A binder for this site on a bacterial ImmA/IrrE family metallo-endopeptidase faces a mixed surface. Strands display aliphatic and aromatic side chains, with polar and charged groups close by. The chemical problem is to cover the nonpolar patch without crowding it or leaving a buried polar group unpaired.

Target sequence: MDPIRRPPDLLVSAKQFLAWDRFPDLAIQLIRLDRPVGYFFPQGNAHPTVLLFYTDDRVREALFLLFHEVGHYLDEDTPAGSADPDLEAEQRAWRTGKELLAEFCEKEGLPLEWLSAYEDFARASLETYREKMR

Starting binder, an 89-residue minibinder: MEERIERLEEELVELIDEFFRKNGRGSREDAEFLAEVFVSVVLDFLEDDDDPDFTEAHMRSLLRGIAAKFGVPPEFTDYLLDLAFRALR

Co-folded model of the target and the binder:
């Protein structure tokens, strides 16, 4: 049997900060994949769940996606049902995620440049989303 | 084990891509992504022995949700998941 490969310490710390410390009804599952991808499921068979797919060489991007998806979890304007978020919902999720990331960065002593990097990542993601909506 | 994982992933790609071609939805790249997701999620579940927050029923529900974004119906998701379990257990 192959040894269990642990997620990067940064992502484990973020999961503890978000789920353990702040949002105890939120489940966060960290799963290794070839690229970072995030999903939020507001209510499945158990708990609201963030699935975060990560790769070891793009851990910061995975971190940004994690905070974005928790932004969806916190979004009071999320429509009932299973419809995909619209552009405005994506914008709100990125904004809320930034507020949480700022707190996490302060707690962990991470550079303030990461907040600027997060904003750049969010802007690129929103531009792609706008093109898809056209 | 590695050979079984690779063989399973290749089989999943072909099954999903065939579904996409027949239904005019998704791309080969989408099929490759979804196959990787199925394999990675099942492996994570099998490696994590007793996580109360990640049961088989929960995993199935999440995979159905992801696959639905590509137009894959839950019955086909269940079939692919059962095939993955048989290959990896």
């Amino acid at each position: 049997m192959d040894p269990i490969r642990r997620p990067p310490d940064l992502l484990v710390s973020a999961k503890q900060f978000l789920a353990w410390d702040r949002f105890p009804d939120l489940a966060i599952q960290l799963i290794r994949l070839d690229r970072p991808v995030g999903y939020f499921f507001p209510q499945g068979n158990a708990h609201p769940t963030v699935l975060l797919f990560y790769t070891d060489d793009r851990v910061r991007e995975a971190l940004f996606l994690l905070f974005h998806e928790v932004g969806h979890y916190l979004d009071e304007d999320t429509p009932a049902g299973s419809a995909d978020p619209d552009l405005e919902a994506e914008q709100r999720a990125w904004r809320t995620g930034k507020e949480l990331l700022a707190e996490f960065c302060e707690k962990e002593g991470l550079p303030l440049e990461w907040l600027s990097a997060y904003e750049d990542f969010a802007r690129a993601s929103l531009e792609t989303y706008r093109e898809k909506m056209r | 084990m590695e050979e079984r994982i690779e063989r399973l992933e290749e089989e999943l790609v072909e099954l999903i891509d065939e579904f996409f071609r027949k239904n005019g939805r998704g791309s080969r790249e989408d099929a490759e992504f979804l196959a990787e997701v199925f394999v990675s999620v099942v492996l994570d579940f099998l490696e994590d022995d007793d996580d109360p927050d990640f049961t088989e029923a929960h995993m199935r529900s999440l995979l159905r949700g992801i696959a639905a974004k590509f137009g894959v119906p839950p019955e086909f998701t269940d079939y692919l998941l059962d095939l993955a379990f048989r290959a990896l257990r």

The binder meets the target mainly through its second and third helices and the loop between them. All structures here are predicted, and every verdict on binding is computed from their interfaces rather than measured. Each variant makes its replacements in the best design so far and is compared with it.

## Variant 1: positions 33 and 53

What happens with p.Phe33His and p.Asp53Asn? Binder Phe33, in helix 2, packs against target Arg35 and Val37, while the binder's loop residue Asp53 grazes target His47.

Prediction: The variant ranks far lower. His33 hydrogen bonds to target Arg35 and Tyr39, and Asn53 has no steady partner. The new bonds may not repay the lost nonpolar packing.

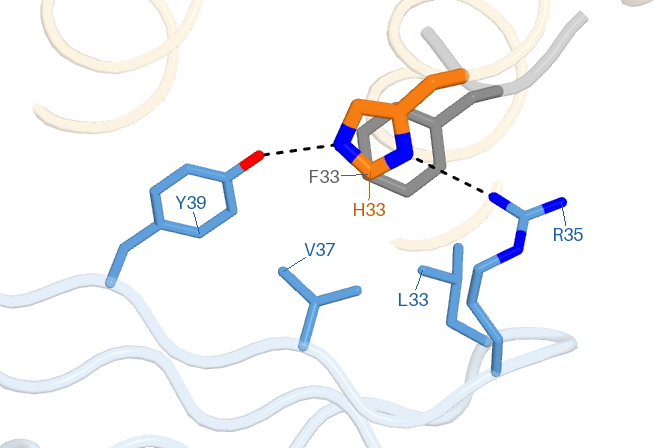
p.Phe33His near target Arg35, Val37 and Tyr39, with the old side chain gray, the new one orange and target residues blue. Only one of the repeated predictions is pictured each time, with dashes for its possible hydrogen bonds; the text goes by what most predictions agree on, which may be fewer bonds.

## Variant 2: positions 33 and 36

How does p.Phe33Trp fare with p.Glu36Ser? Near Phe33 and its contacts with target Arg35 and Val37, binder Glu36 puts a negative charge close to target Asp34.

Prediction: This pair scores far below the start. Trp33 rests on target Leu33, Val37 and Tyr39 but leaves Arg35, and Ser36 only brushes Leu33. The larger ring may fit poorly enough to outweigh any relief from repulsion.

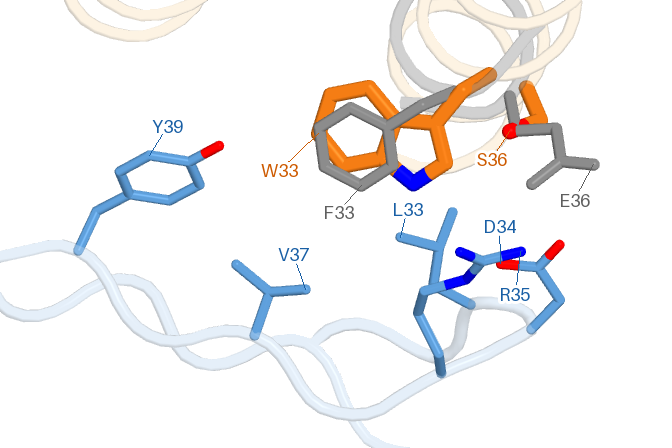
p.Phe33Trp and p.Glu36Ser beside target Leu33, Asp34, Arg35, Val37 and Tyr39.

## Variant 3: positions 41 and 62

What do p.Val41Trp and p.Leu62Trp do? Binder Val41, in helix 2, lies on target Ile31 and Phe53. Leu62, in helix 3, covers target Phe41, Thr49 and Leu51.

Prediction: The design ranks much lower. It has no reliable bound arrangement, so contacts cannot explain the result. Two bulky indoles could plausibly hold the helices off the strands.

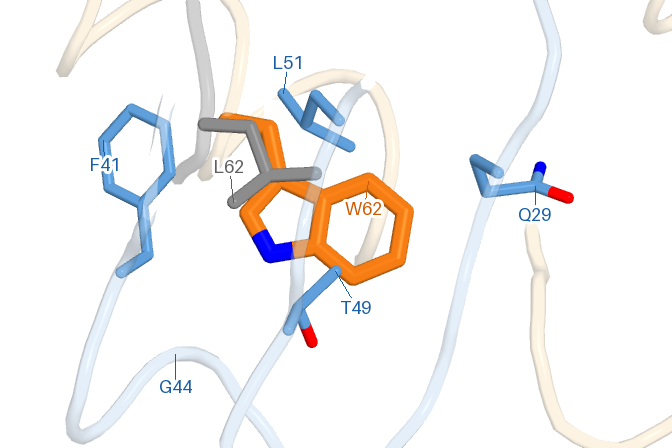
p.Leu62Trp with target Phe41, Thr49 and Leu51.

## Variant 4: positions 33 and 62

What follows from p.Phe33Tyr and p.Leu62Gly? Binder Phe33 contacts target Arg35 and Val37, and Leu62 sits on target Phe41, Thr49 and Leu51.

Prediction: It scores far below the start. Tyr33 keeps Arg35 and hydrogen bonds to target Tyr39, while Gly62 hardly reaches Phe41 and Leu51. Salt bridges form from binder Glu36 to target Arg35 and from binder Asp51 to target Lys15. They apparently cannot offset the lost packing, and glycine may also destabilize the helix.

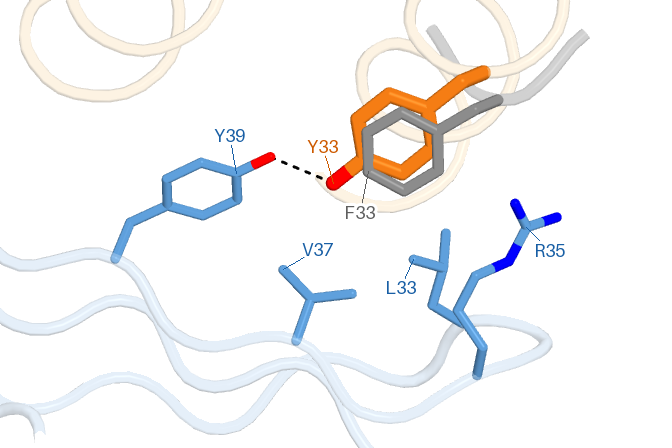
p.Phe33Tyr beside target Arg35, Val37 and Tyr39.

## Variant 5: positions 37 and 54

What is the effect of p.Val37Thr with p.Phe54Trp? Binder Val37, in helix 2, touches target Leu33 and Phe53, and Phe54, in the loop, leans on target Gln29.

Prediction: The variant ranks lower. Thr37 keeps only Phe53, while Trp54 adds target Leu51 to its Gln29 contact. Threonine has valine's shape with a hydroxyl in place of a methyl, which may suit this nonpolar spot poorly, though either replacement could be responsible.

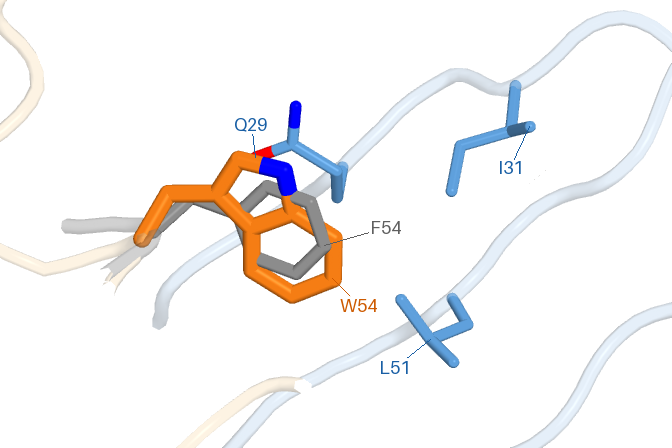
p.Phe54Trp with target Gln29, Ile31 and Leu51.

## Variant 6: positions 44 and 66

How does the binder respond to p.Asp44Gln and p.Ile66Tyr? Its Asp44, in helix 2, hydrogen bonds to target Gln29 and touches Ile31. Its Ile66, in helix 3, nestles among target Tyr39, Phe41 and Phe53.

Prediction: The result scores far below the start. The binder cannot be placed with confidence, so any reason is tentative: tyrosine may fit awkwardly among the target's rings.

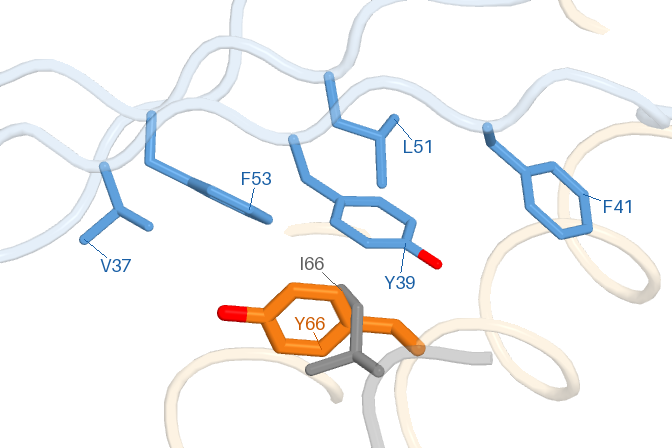
p.Ile66Tyr with target Tyr39, Phe41 and Phe53.

## Variant 7: positions 57 and 66

What about p.Ala57Gln with p.Ile66Arg? Both are in helix 3, where Ala57 skims target Asn45 and Ile66 meets target Tyr39, Phe41 and Phe53.

Prediction: This variant ranks far lower. Its placement is too uncertain to give contacts, but burying a long, charged side chain in a nonpolar patch is likely to be costly.

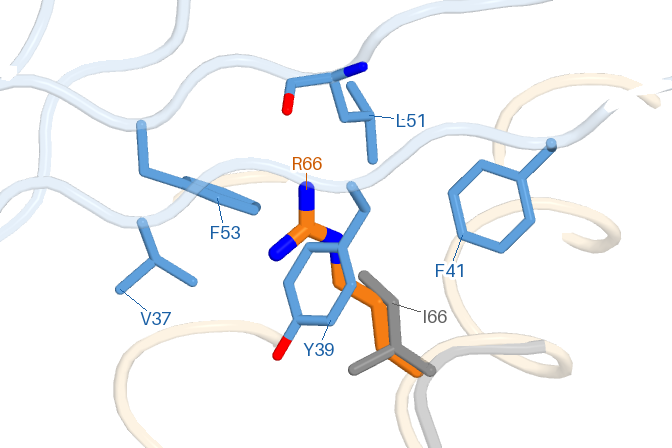
p.Ile66Arg, laid onto the earlier design's pose, with target Tyr39, Phe41 and Phe53.

## Variant 8: positions 33 and 66

Where do p.Phe33Glu and p.Ile66Tyr leave the design? Binder Phe33 packs against target Arg35 and Val37, and Ile66 against target Tyr39, Phe41 and Phe53.

Prediction: It scores far below the start. No dependable complex emerges. Glutamate could in principle pair with Arg35, but disturbing two hydrophobic contacts at once probably costs more.

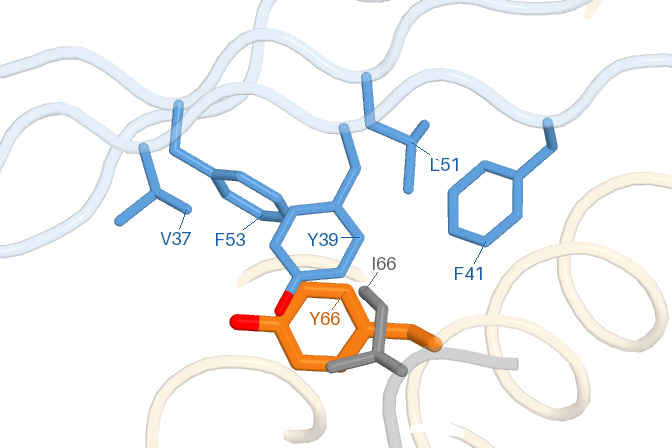
p.Ile66Tyr amid target Val37, Tyr39, Phe41, Leu51 and Phe53.

## Variant 9: positions 33 and 36

What comes of p.Phe33Thr and p.Glu36Gln? Binder Phe33 lies against target Arg35 and Val37, with Glu36 near the like-charged target Asp34.

Prediction: The pair ranks much lower. Thr33 hydrogen bonds to Arg35, and Gln36 to Asp34 and Arg35. Such bonds compete with water and seem a poor exchange for the ring's packing on Val37.

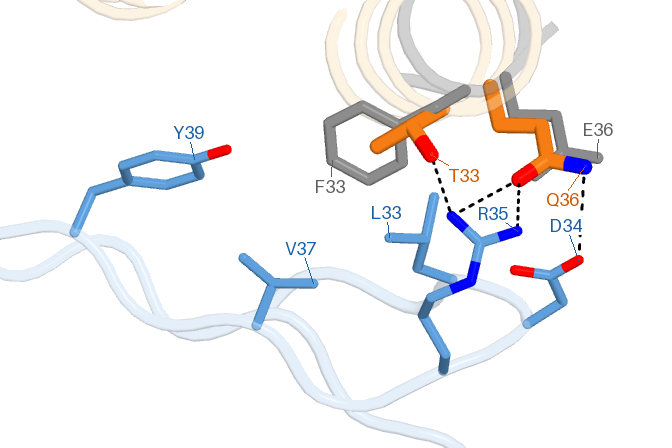
p.Phe33Thr and p.Glu36Gln beside target Asp34, Arg35 and Val37.

## Variant 10: positions 36 and 41

How do p.Glu36Lys and p.Val41Ser perform? Binder Glu36 sits close to target Asp34, and Val41 rests on target Ile31 and Phe53.

Prediction: The variant ranks higher and becomes the best design so far, carrying both replacements forward. Lys36 lies against Asp34, while Ser41 only grazes its neighbors. Binder Glu47 now touches target Arg5, and binder Phe54 reaches target Leu51. Reversing an unfavorable charge probably helps, although no salt bridge with Asp34 appears. The earlier variants that removed this charge also gave up Phe33, which may have masked a benefit.

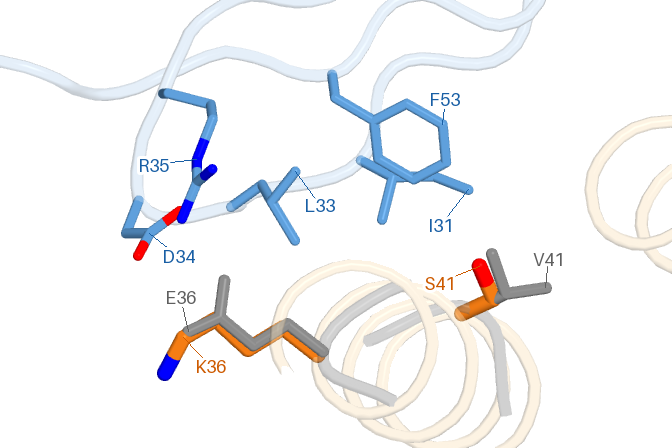
p.Glu36Lys and p.Val41Ser with target Ile31, Asp34 and Phe53.

## Variant 11: positions 37 and 53

What happens with p.Val37Ile and p.Asp53Asn? Binder Val37 contacts target Leu33 and Phe53, and binder Asp53 lightly touches target His47.

Prediction: It ranks about level with the best design so far and is not kept. Ile37 holds the same partners, and Asn53 settles against His47. Both changes seem tolerated, which points toward His33 as the problem in variant 1.

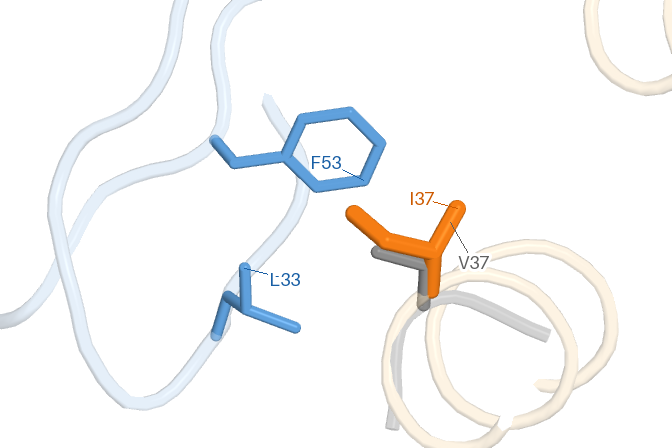
p.Val37Ile against target Leu33 and Phe53.

## Variant 12: positions 33 and 62

How does p.Phe33His fare with p.Leu62Phe? Binder Phe33 packs against target Arg35 and Val37, and Leu62 against target Phe41, Thr49 and Leu51.

Prediction: This combination scores below the best design so far. His33 trades its packing for a hydrogen bond to target Tyr39. Phe62 keeps leucine's partners and adds target Gly44. Binder His58 loses its hydrogen bond to target Thr49, and binder Ile66 leaves target Phe53. Given variant 1, His33 is the likelier cause.

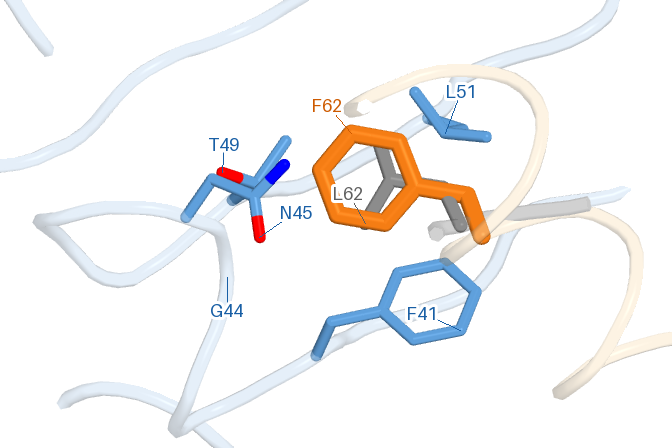
p.Leu62Phe with target Phe41, Gly44, Thr49 and Leu51.

## Variant 13: positions 33 and 69

What do p.Phe33Gln and p.Lys69Val do? Binder Phe33 covers target Arg35 and Val37. Lys69, in helix 3, lies along target Tyr39 and hydrogen bonds to the backbone of target Ala83.

Prediction: The design ranks far lower. Gln33 offers only a hydrogen bond to Arg35, and Val69 makes no lasting contact. Valine lacks lysine's reach and amino group, so both positions probably contribute.

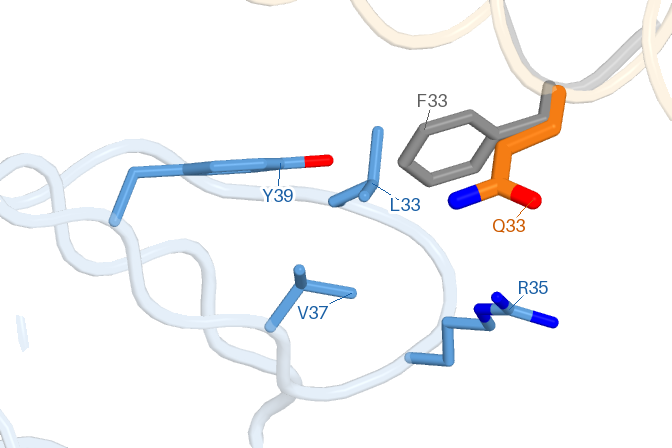
p.Phe33Gln beside target Arg35, Val37 and Tyr39.

## Variant 14: positions 44 and 62

What follows from p.Asp44His and p.Leu62Phe? Binder Asp44 hydrogen bonds to target Gln29 and touches Ile31, while Leu62 sits on target Phe41, Thr49 and Leu51.

Prediction: The variant scores above the best design so far and replaces it, with both changes kept. His44 and Phe62 retain their predecessors' partners. In the binder's loop, Asp51 gains a hydrogen bond to target Gln29, Asp53 meets target Ala27, and Phe54 shifts from target Leu51 to Ile31. As in variant 12, binder His58 loses target Thr49 and Ile66 loses target Phe53.

An uncharged ring may suit Ile31 better than a carboxylate does, and phenylalanine may cover its patch more fully. Neither effect is isolated.

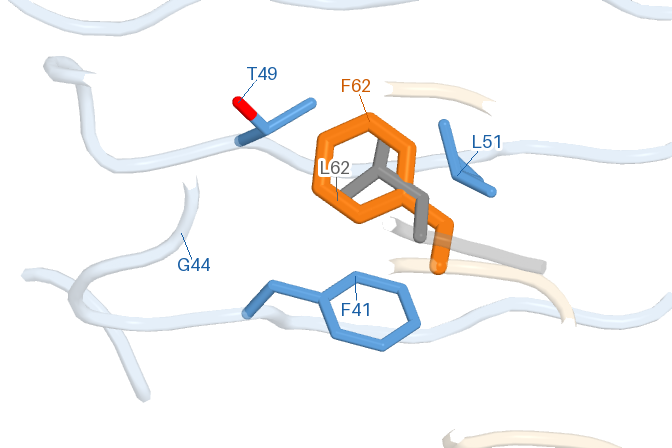
p.Leu62Phe against target Phe41, Thr49 and Leu51.

## Variant 15: positions 28 and 41

What is the effect of p.Arg28Ala with p.Ser41Val? Binder Arg28, in helix 2, has no steady target partner, and Ser41 just brushes target Ile31 and Phe53.

Prediction: The ranking is essentially unchanged, and the variant is set aside. Ala28 also stays clear of the target. Binder Val41 and Ile66 regain target Phe53, while binder Phe54 loses target Ile31. Either small residue seems acceptable at 41, which suggests that Lys36 drove the gain in variant 10.

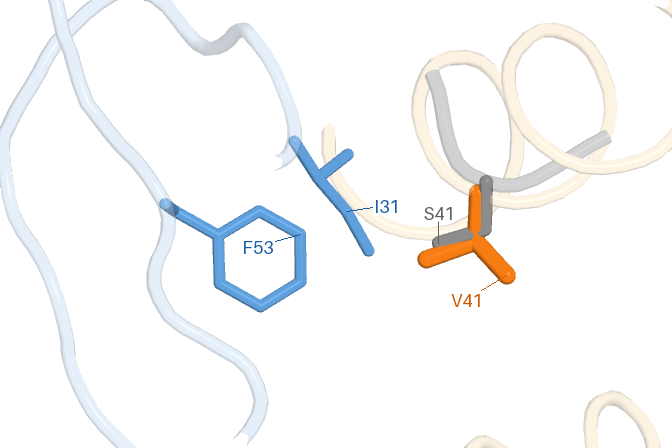
p.Ser41Val with target Ile31 and Phe53.

## Variant 16: positions 33 and 66

What about p.Phe33Tyr with p.Ile66Tyr? Binder Phe33 contacts target Arg35 and Val37, and Ile66 now rests on target Tyr39 and Phe41.

Prediction: This pair ranks lower. Tyr33 keeps both partners, but Tyr66 holds only Tyr39. Binder Phe62 moves from target Thr49 to Tyr39, Phe54 moves from target Ile31 to Leu51, and His44 hydrogen bonds to the backbone of target Leu30. Tyr66 may be displacing its neighbors, although a cost from Tyr33 cannot be excluded.

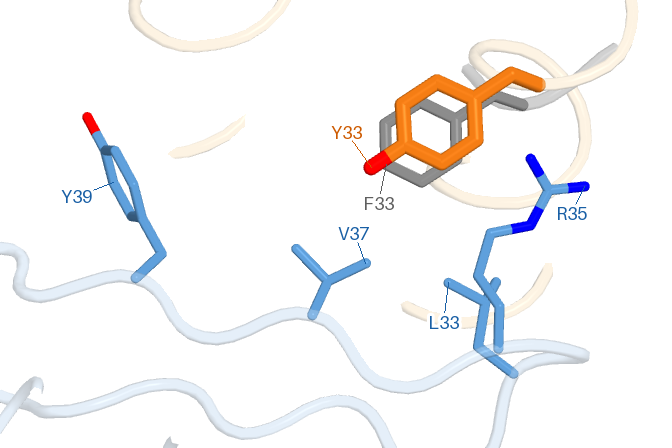
p.Phe33Tyr with target Arg35 and Val37.

## Variant 17: positions 37 and 57

How do p.Val37Ile and p.Ala57Lys perform? Binder Val37 touches target Leu33 and Phe53, while Ala57 now makes no steady contact.

Prediction: The variant scores about the same and is not adopted. Ile37 preserves valine's contacts, and Lys57 only skims target Asn45. Position 57 appears too peripheral to matter much.

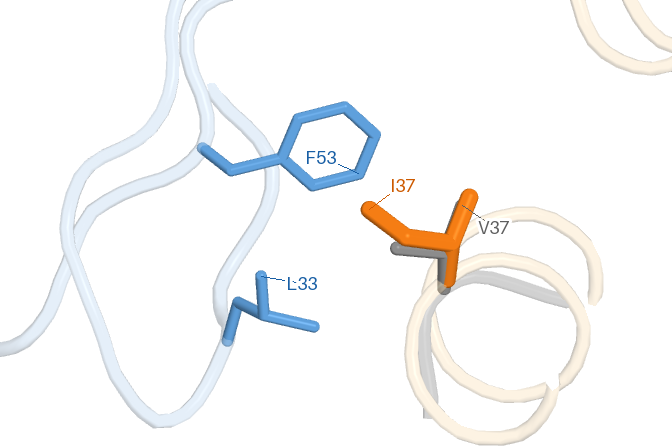
p.Val37Ile beside target Leu33 and Phe53.

## The resulting design

Variant 14 is the best overall, carrying p.Glu36Lys, p.Val41Ser, p.Asp44His and p.Leu62Phe. It ranks far higher than the start, and its interface is predicted with confidence.

Final sequence: MEERIERLEEELVELIDEFFRKNGRGSREDAEFLAKVFVSSVLHFLEDDDDPDFTEAHMRSFLRGIAAKFGVPPEFTDYLLDLAFRALR

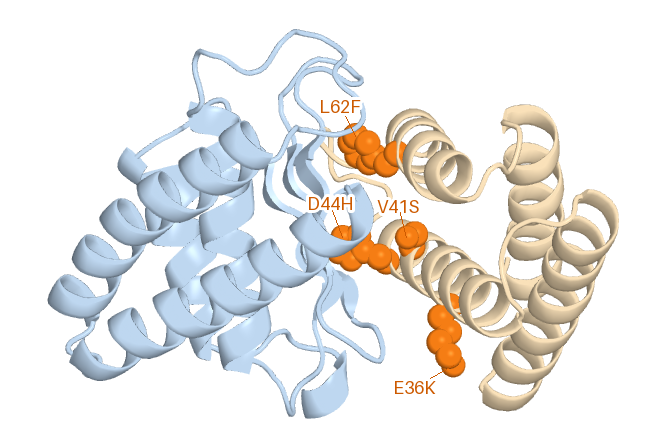
The whole final complex, with the target pale blue, the binder pale orange and the side chains that differ from the start as orange spheres.

## What this target wants

The predictions favor a close-fitting nonpolar center: binder Phe33 on target Arg35 and Val37, valine or isoleucine at 37 on target Leu33 and Phe53, Phe62 on target Phe41, Thr49 and Leu51, and Ile66 on target Tyr39 and Phe41. Position 41 accepts a small serine or valine.

At the rim, they favor binder Lys36 beside target Asp34, with His44 and Phe54 against target Gln29 and Ile31. Binder Ser40 hydrogen bonds to the backbone of target Arg32, though it is never varied. Binder Lys69 lies along target Tyr39, bonds to the Ala83 backbone and forms a salt bridge with Asp84.

The predictions disfavor replacing Phe33 or Ile66, tryptophans at 41 and 62 together, glycine at 62, a short side chain at 69 and a negative charge facing target Asp34. Because replacements come in pairs, each individual preference is an inference. The recurring pattern is that new hydrogen bonds do not make up for lost hydrophobic packing.